The target is an archaeal polymerase nucleotidyl transferase domain-containing protein: MAKEKNIKRITRQYIQRLARNMTINKVILTGSWASGTYLEDSDIDLIIVSDGFSAMPVPERLRYLQKEWKNRIPLEAFGYTVEEFRKLRQRSTYVKDAIRNGIVLEETRFERPKKVRSEAVRGGGLHSPK

The starting design is an 87-residue minibinder: MSRVRVVRMSDPEASRERLEELLARAERLLRELGEDAPEVFGLPPDDDRPVAFVVVYLPNGDAWVFAASEEGKRLGRLLVRHLRRLP

A model of the two together, with the target as the first chain:
């Protein structure tokens, strides 16, 4: 059974993997793990903010985020662009709750290098010509 | 697949009969698109394998997810949760 330290470690490793393909602006751990109401098999709930999603329709974002997850603990991850997240902060009870009660695991800061380039790779990092 | 097609039922008086017809069509569509696709295409199971799912989402928030694969079921459920969280 994963413990709180293990959840944060696994999630930060996942964020590092995502950051290799796109600039990650913010990650919020929400849901039962953030509120301390988790059960033995609770899902990990994440909000991920990145403009790397700007070229991805929502179903593609969901699949990408699931495919990059390499742990057996179930993941519920939702990706938004910076602009989408800004709008949702004002209108979504889910996002408002996540901001109020969630744990910020990653946020753009002046001390961390921002991924500067992905323009040759559409900024999304995932280009899978089918 | 990055293409999304939305079919809307704007009839506020949708009957049980009409709902059942829609659900049957969704199930039939999935069978035609998905059941044999991995075997027919010979794709790897975890990377480029096509995934198909259908979500029927009603104005009152009720939803059904149809998929032949566990990945499709998971993605369909996640899409429903996304839709419910929009303002």
């Amino acid at each position: 059974m994963a413990k709180e330290k293990n959840i944060k470690r696994i999630t930060r490793q996942y964020i590092q993997r995502l950051a290799r393909n796109m600039t990650i602006n913010k990650v919020i751990l929400t849901g039962s793990w953030a509120s301390g109401t988790y059960l033995e098999d609770s899902d990990i709930d994440l909000i991920i903010v990145s403009d790397g999603f700007s070229a991805m329709p929502v179903p593609e974002r969901l699949r990408y985020l699931q495919k990059e997850w390499k742990n057996r603990i179930p993941l519920e991850a939702f990706g938004y662009t910076v602009e989408e997240f800004r709008k949702l902060r004002q209108r979504s009870t889910y996002v408002k709750d996540a901001i109020r009660n969630g744990i910020v695991l990653e946020e753009t800061r002046f001390e961390r290098p921002k991924k500067v380039r992905s323009e040759a790779v559409r900024g999304g990092g995932l280009h899978s010509p089918k | 697949m990055s293409r999304v097609r939305v079919v809307r039922m704007s009839d506020p008086e949708a009957s049980r009969e009409r709902l059942e017809e829609l659900l049957a069509r969704a199930e039939r569509l999935l069978r035609e698109l998905g059941e044999d696709a991995p075997e027919v295409f010979g794709l790897p199971p975890d990377d480029d394998r096509p995934v198909a799912f259908v979500v029927v989402y009603l104005p009152n928030g009720d939803a059904w997810v149809f998929a032949a694969s566990e990945e499709g079921k998971r993605l369909g459920r996640l899409l429903v949760r996304h839709l419910r969280r929009l303002p």

The target site combines a helix bearing Val58, Pro59, Glu60, Leu62, Arg63, Gln66 and Lys67 with strand residues Leu75, Glu76, Phe78 and Tyr80, and nearby Leu88, Arg91, Ser92 and Tyr94. The binder meets it mainly through its second helix. All structures and binding effects here are computed, not measured. Each design makes substitutions in the incumbent, the best binder so far.

## Design 1

What happens with Arg49 to Met and Glu71 to Lys?

Result: Computed binding falls sharply, and no reliable pose emerges. Arg49 had a backbone hydrogen bond to target Arg63, and Glu71 a salt bridge to it. Lysine may repel that arginine, but neither substitution is tested alone.

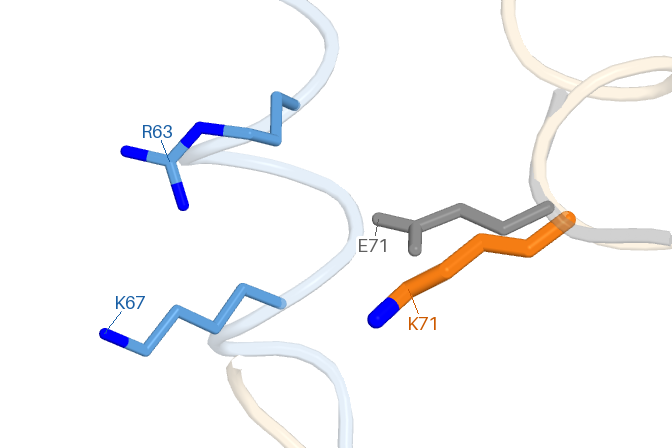
Glu71 to Lys near target Arg63 and Lys67, with the old side chain gray, the new orange and target residues blue. In every panel, a dashed line is a polar contact in that particular model; the text counts only contacts that most of the models share.

## Design 2

How does Arg85 to Lys fare?

Result: It is expected to hurt badly. Arg85 lies against target Phe78 and Tyr94, hydrogen-bonds to the latter and has a backbone hydrogen bond to target Ser92. Lysine leaves the pose uncertain, so positive charge alone seems insufficient in this background.

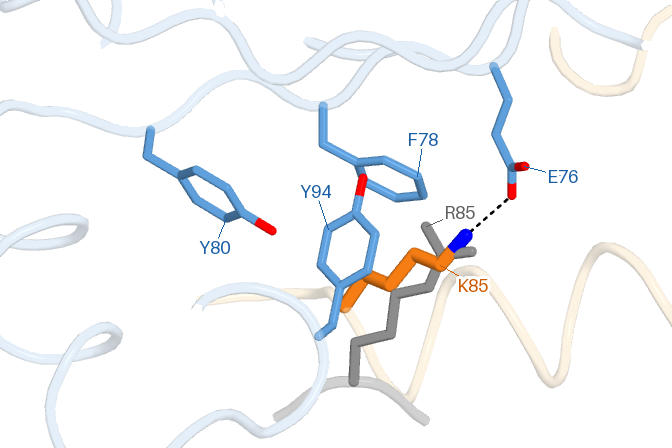
Arg85 to Lys beside target Glu76, Phe78 and Tyr94.

## Design 3

What about Ser2 to Ile with Arg85 to Met?

Result: Computed binding drops steeply, and the binder cannot be placed with confidence. Ser2 touched target Pro57, while Arg85 reached target Phe78, Ser92 and Tyr94. Either nonpolar replacement could be responsible.

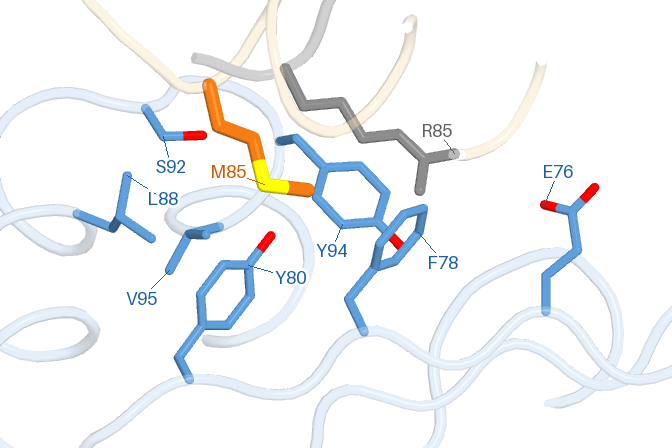
Arg85 to Met among target Phe78, Ser92 and Tyr94.

## Design 4

What follows from Arg85 to His and Pro87 to Asp?

Result: Computed binding is about level, and the incumbent stays. His85 keeps arginine's contacts except the hydrogen bond to target Tyr94. Asp87 only grazes target Arg91, where proline rested. The pose shifts, losing Val4's contact with target Pro59 but adding others at target Phe78, Tyr80 and Leu88, which may compensate.

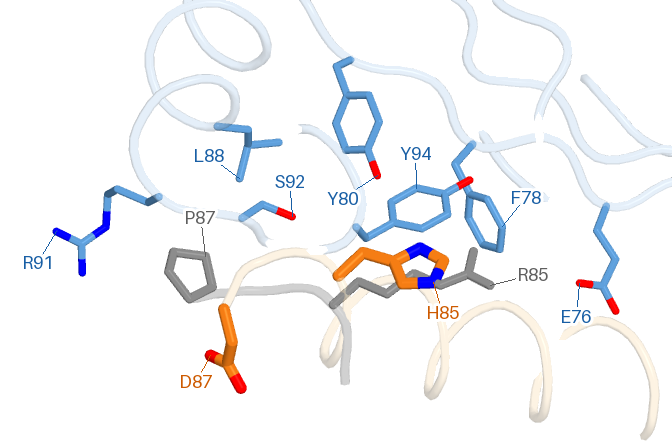
Arg85 to His and Pro87 to Asp near target Phe78, Arg91 and Tyr94.

## Design 5

How do His82 to Tyr and Arg85 to Lys combine?

Result: The pair is expected to hurt greatly, and gives no dependable pose. His82 sat against target Val58 and Phe78. Tyrosine might crowd them, but Lys85 alone already causes a large drop.

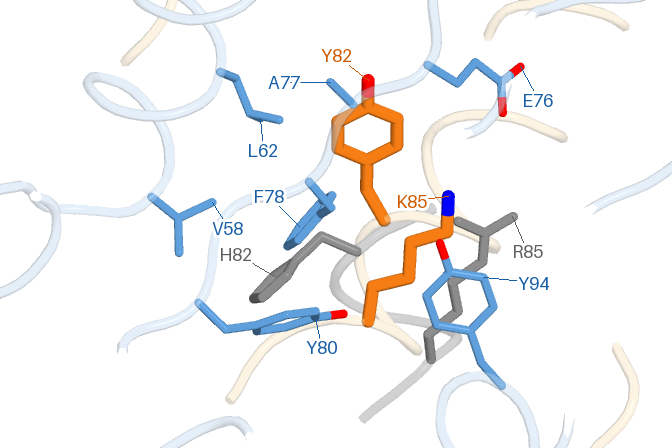
His82 to Tyr and Arg85 to Lys near target Val58, Phe78 and Tyr94.

## Design 6

What does Arg81 to Phe do?

Result: Computed binding goes far down, with the pose unresolved. Arg81 contacts target Phe78 and forms a salt bridge with target Glu76. Phenylalanine cannot pair with that carboxylate, a likely reason for the loss.

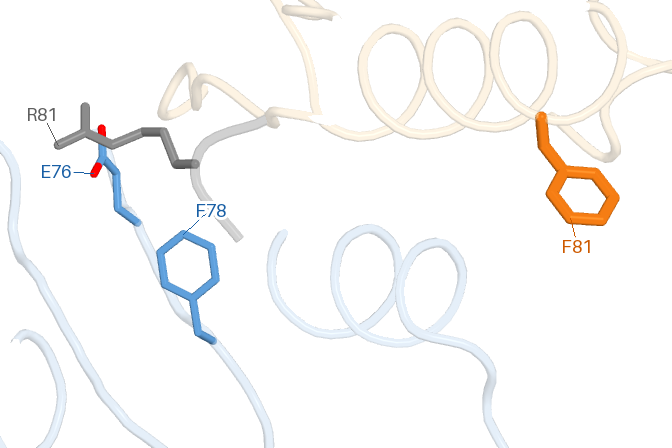
Arg81 to Phe, overlaid on the earlier pose, beside target Glu76 and Phe78.

## Design 7

What comes of Gly42 to Thr with Arg85 to Lys?

Result: Computed binding goes up, and both substitutions enter the incumbent. Lys85 keeps arginine's contacts apart from the hydrogen bond to target Tyr94, and adds a salt bridge to target Glu76. Thr42 merely brushes target Pro59; glycine had no steady contact. The pose shifts, bringing binder Leu43 onto target Pro59, Glu60 and Arg63, while binder Val4, Arg49 and Val51 lose their contacts.

Only Thr42 separates this from Design 2, so it makes the difference when Lys85 is present, perhaps by steadying the strand that carries Leu43.

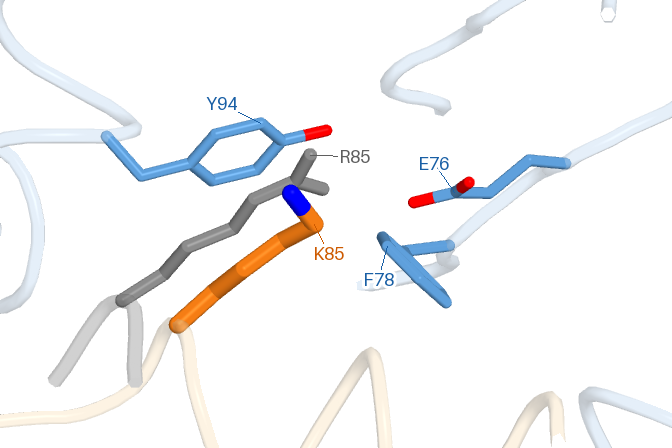
Arg85 to Lys with target Glu76, Phe78 and Tyr94.

## Design 8

What is the effect of Thr42 to Ile?

Result: Little change is predicted, so Thr42 stays. Both residues just skim target Pro59. Both are also beta-branched and suit strands, suggesting that shape matters more than the hydroxyl.

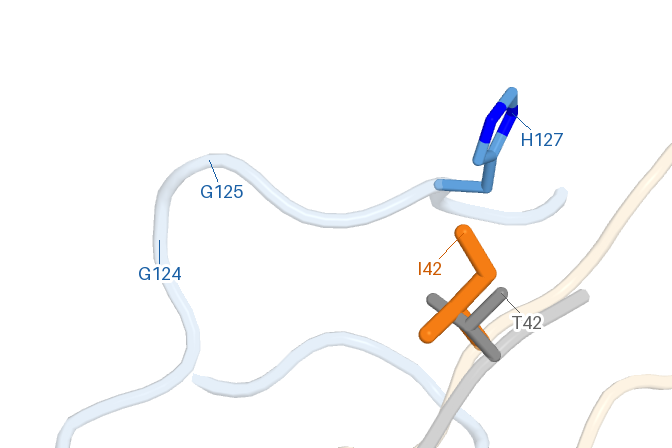
Thr42 to Ile near target Gly124, Gly125 and His127.

## Design 9

How do Leu23 to Val and Phe41 to Gln fare?

Result: Together they are expected to hurt. Position 23 has no steady target contact either way, and Gln41 loses phenylalanine's faint touch on target Pro59 and Gly123. The harm may be indirect: in the shifted pose, Leu43 leaves target Glu60 and Arg63, and Pro44 loses its backbone hydrogen bond to that arginine.

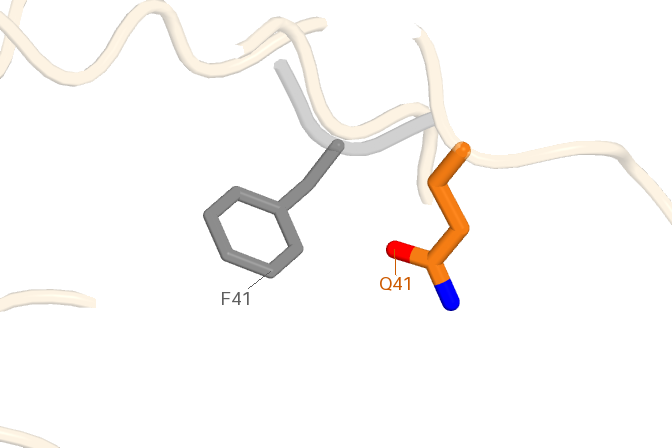
Phe41 to Gln, with the old binder overlaid on the new pose.

## Design 10

What happens with Glu20 to Arg and Leu43 to Val?

Result: Computed binding goes down. Neither residue at position 20 engages the target. Val43 keeps target Pro59 and Arg63 but misses Glu60, plausibly because it is shorter. Binder Phe41 and Leu79 replace Phe53 against target Pro59, and Lys85 loses its salt bridge.

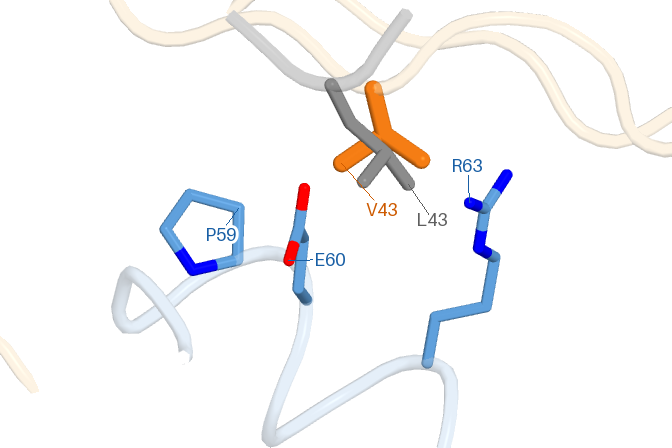
Leu43 to Val beside target Pro59, Glu60 and Arg63.

## Design 11

What does binder Leu75 to Trp do?

Result: It is expected to hurt severely, and no trustworthy pose is found. Leucine nestles against target Leu62, Arg63 and Gln66, where an indole ring is probably too bulky.

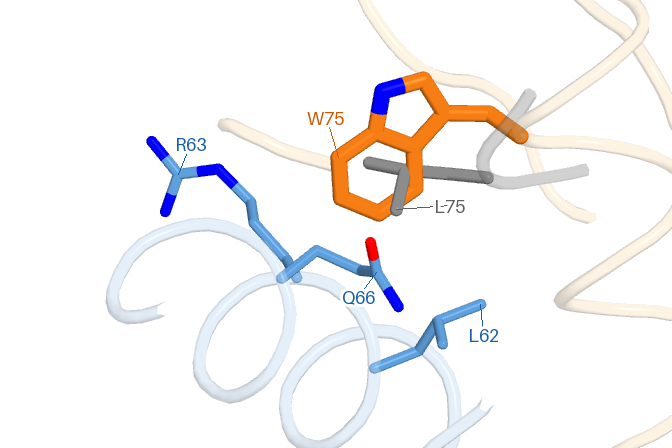
Binder Leu75 to Trp beside target Leu62, Arg63 and Gln66.

## Design 12

What about Arg49 to Asp?

Result: This is expected to help, and it joins the incumbent. Arg49 had no steady target contact in the preceding incumbent, whereas Asp49 rests against target Arg63. A negative charge likely suits the positive patch formed by target Arg63 and Lys67.

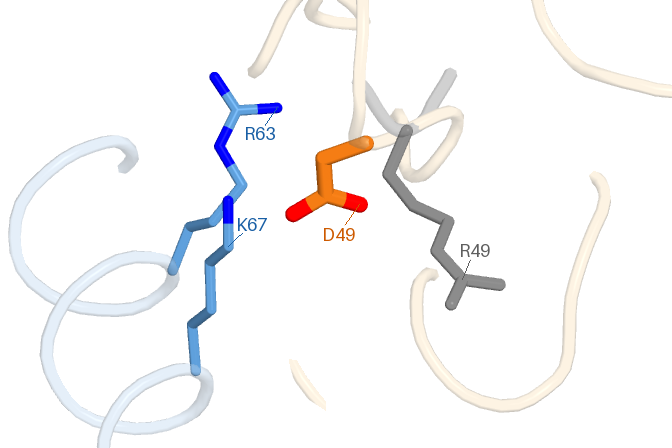
Arg49 to Asp near target Arg63 and Lys67.

## Design 13

What follows from Ala37 to Gly and Phe41 to Tyr?

Result: Computed binding holds roughly steady, and neither is kept. Position 37 makes no lasting target contact before or after, and either ring at position 41 only grazes target Pro59.

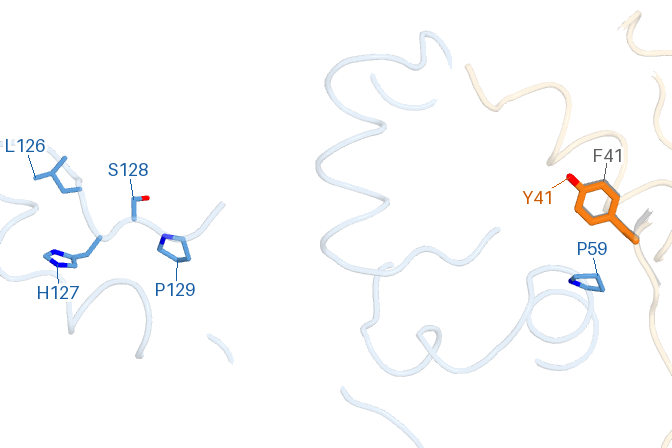
Phe41 to Tyr near target Pro59, Leu126 and His127.

## Design 14

How do Leu30 to Ile and Leu79 to Met combine?

Result: Computed binding rises, and both are carried forward. Leu79 touched only target Leu62; Met79 also reaches target Val58 and Pro59, although binder Leu78 and His82 lose target Phe78 and Tyr80, respectively. Flexible methionine plausibly covers this hydrophobic patch better. Position 30 stays off the interface, but an indirect contribution cannot be excluded.

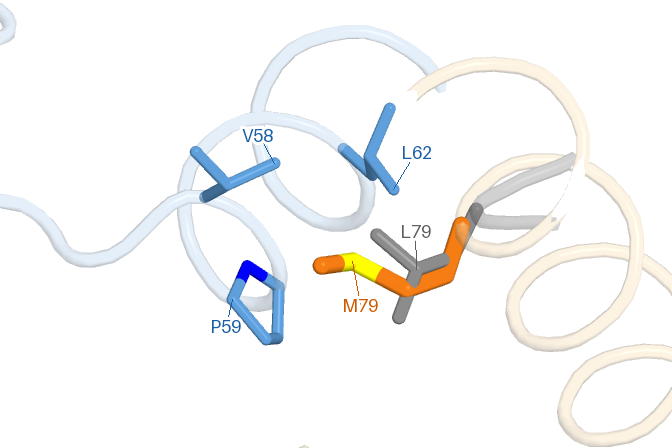
Leu79 to Met beside target Val58, Pro59 and Leu62.

## Design 15

What comes of Leu43 to Glu with Leu78 to Met?

Result: Computed binding falls a long way. Both positions keep their partners, and Glu43 even adds a salt bridge to target Arg63 and a hydrogen bond to target Glu60's backbone. Lys85, however, loses its salt bridge. These contacts explain the drop poorly; burying a carboxylate near target Glu60 may be costly.

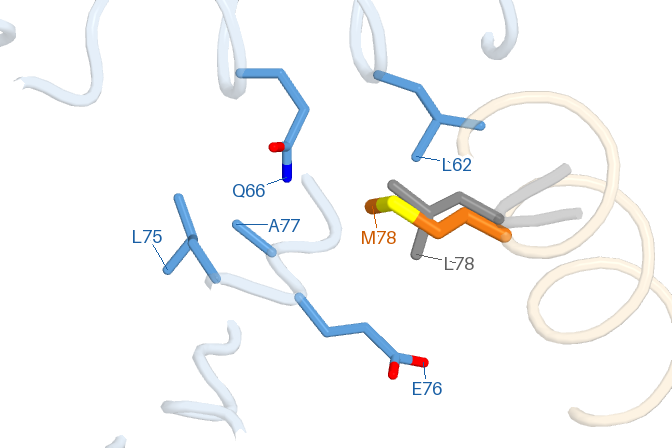
Leu78 to Met among target Leu62, Gln66 and Glu76.

## Design 16

What is the effect of Arg74 to Leu?

Result: It is expected to hurt greatly, leaving the pose in doubt. Arg74 makes only glancing contact with target Gln66 in the incumbent, so the contacts do not explain the loss.

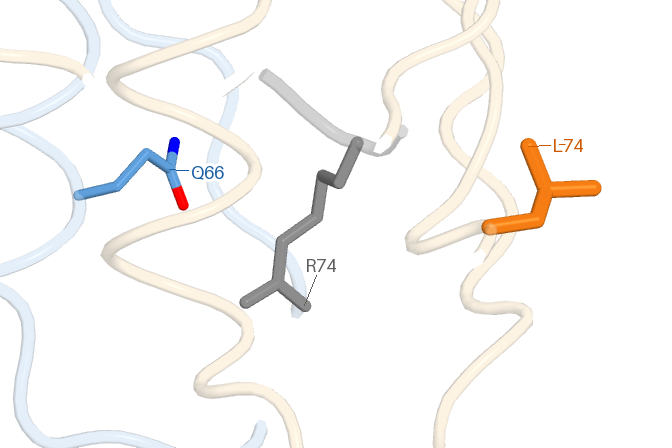
Arg74 to Leu, overlaid on the earlier pose, near target Gln66.

## Design 17

How do Arg81 to Lys and Pro87 to Tyr fare?

Result: Computed binding goes down. Lys81 keeps the salt bridge to target Glu76 but not arginine's packing against it, and Tyr87 loses proline's contact with target Arg91. Either loss could matter.

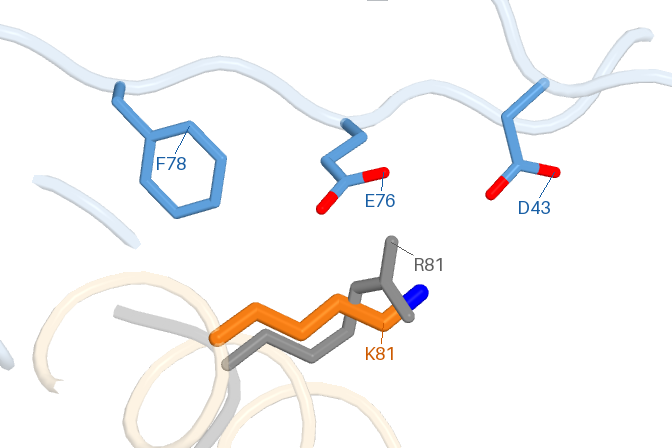
Arg81 to Lys near target Asp43, Glu76 and Phe78.

## What the predictions favor

The best binder is Design 14, with computed binding far above the start: MSRVRVVRMSDPEASRERLEELLARAERLIRELGEDAPEVFTLPPDDDDPVAFVVVYLPNGDAWVFAASEEGKRLGRLMVRHLRKLP

It carries Leu30 to Ile, Gly42 to Thr, Arg49 to Asp, Leu79 to Met and Arg85 to Lys.

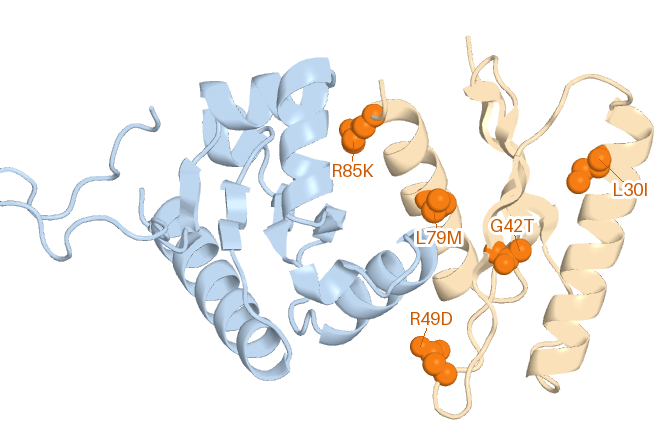
The final complex, with the target pale blue, the binder pale orange and substituted side chains as orange spheres.

The predictions favor medium-sized hydrophobic side chains against the target helix: binder Leu43, Leu75, Leu78 and Met79. Alongside them, binder Phe53 covers target Pro59, and His82 spans target Val58 and Phe78. A beta-branched residue at position 42 appears to support this arrangement.

Around that core, they favor complementary charge. Binder Arg81 and Lys85 pair with target Glu76, with Lys85 also lying on target Phe78 and Tyr94. In the final model, Asp49 touches target Arg63 and forms a salt bridge with target Lys67. Binder Pro44 adds a backbone hydrogen bond to target Arg63, and Pro87 rests on target Arg91.

The predictions argue against tryptophan at binder position 75, hydrophobic replacements for Arg74 or Arg81, and Lys85 while position 42 is still glycine. Less certainly, because these substitutions come in pairs, they also disfavor shortening or charging Leu43, removing the ring at position 41 and reversing the charge of Glu71.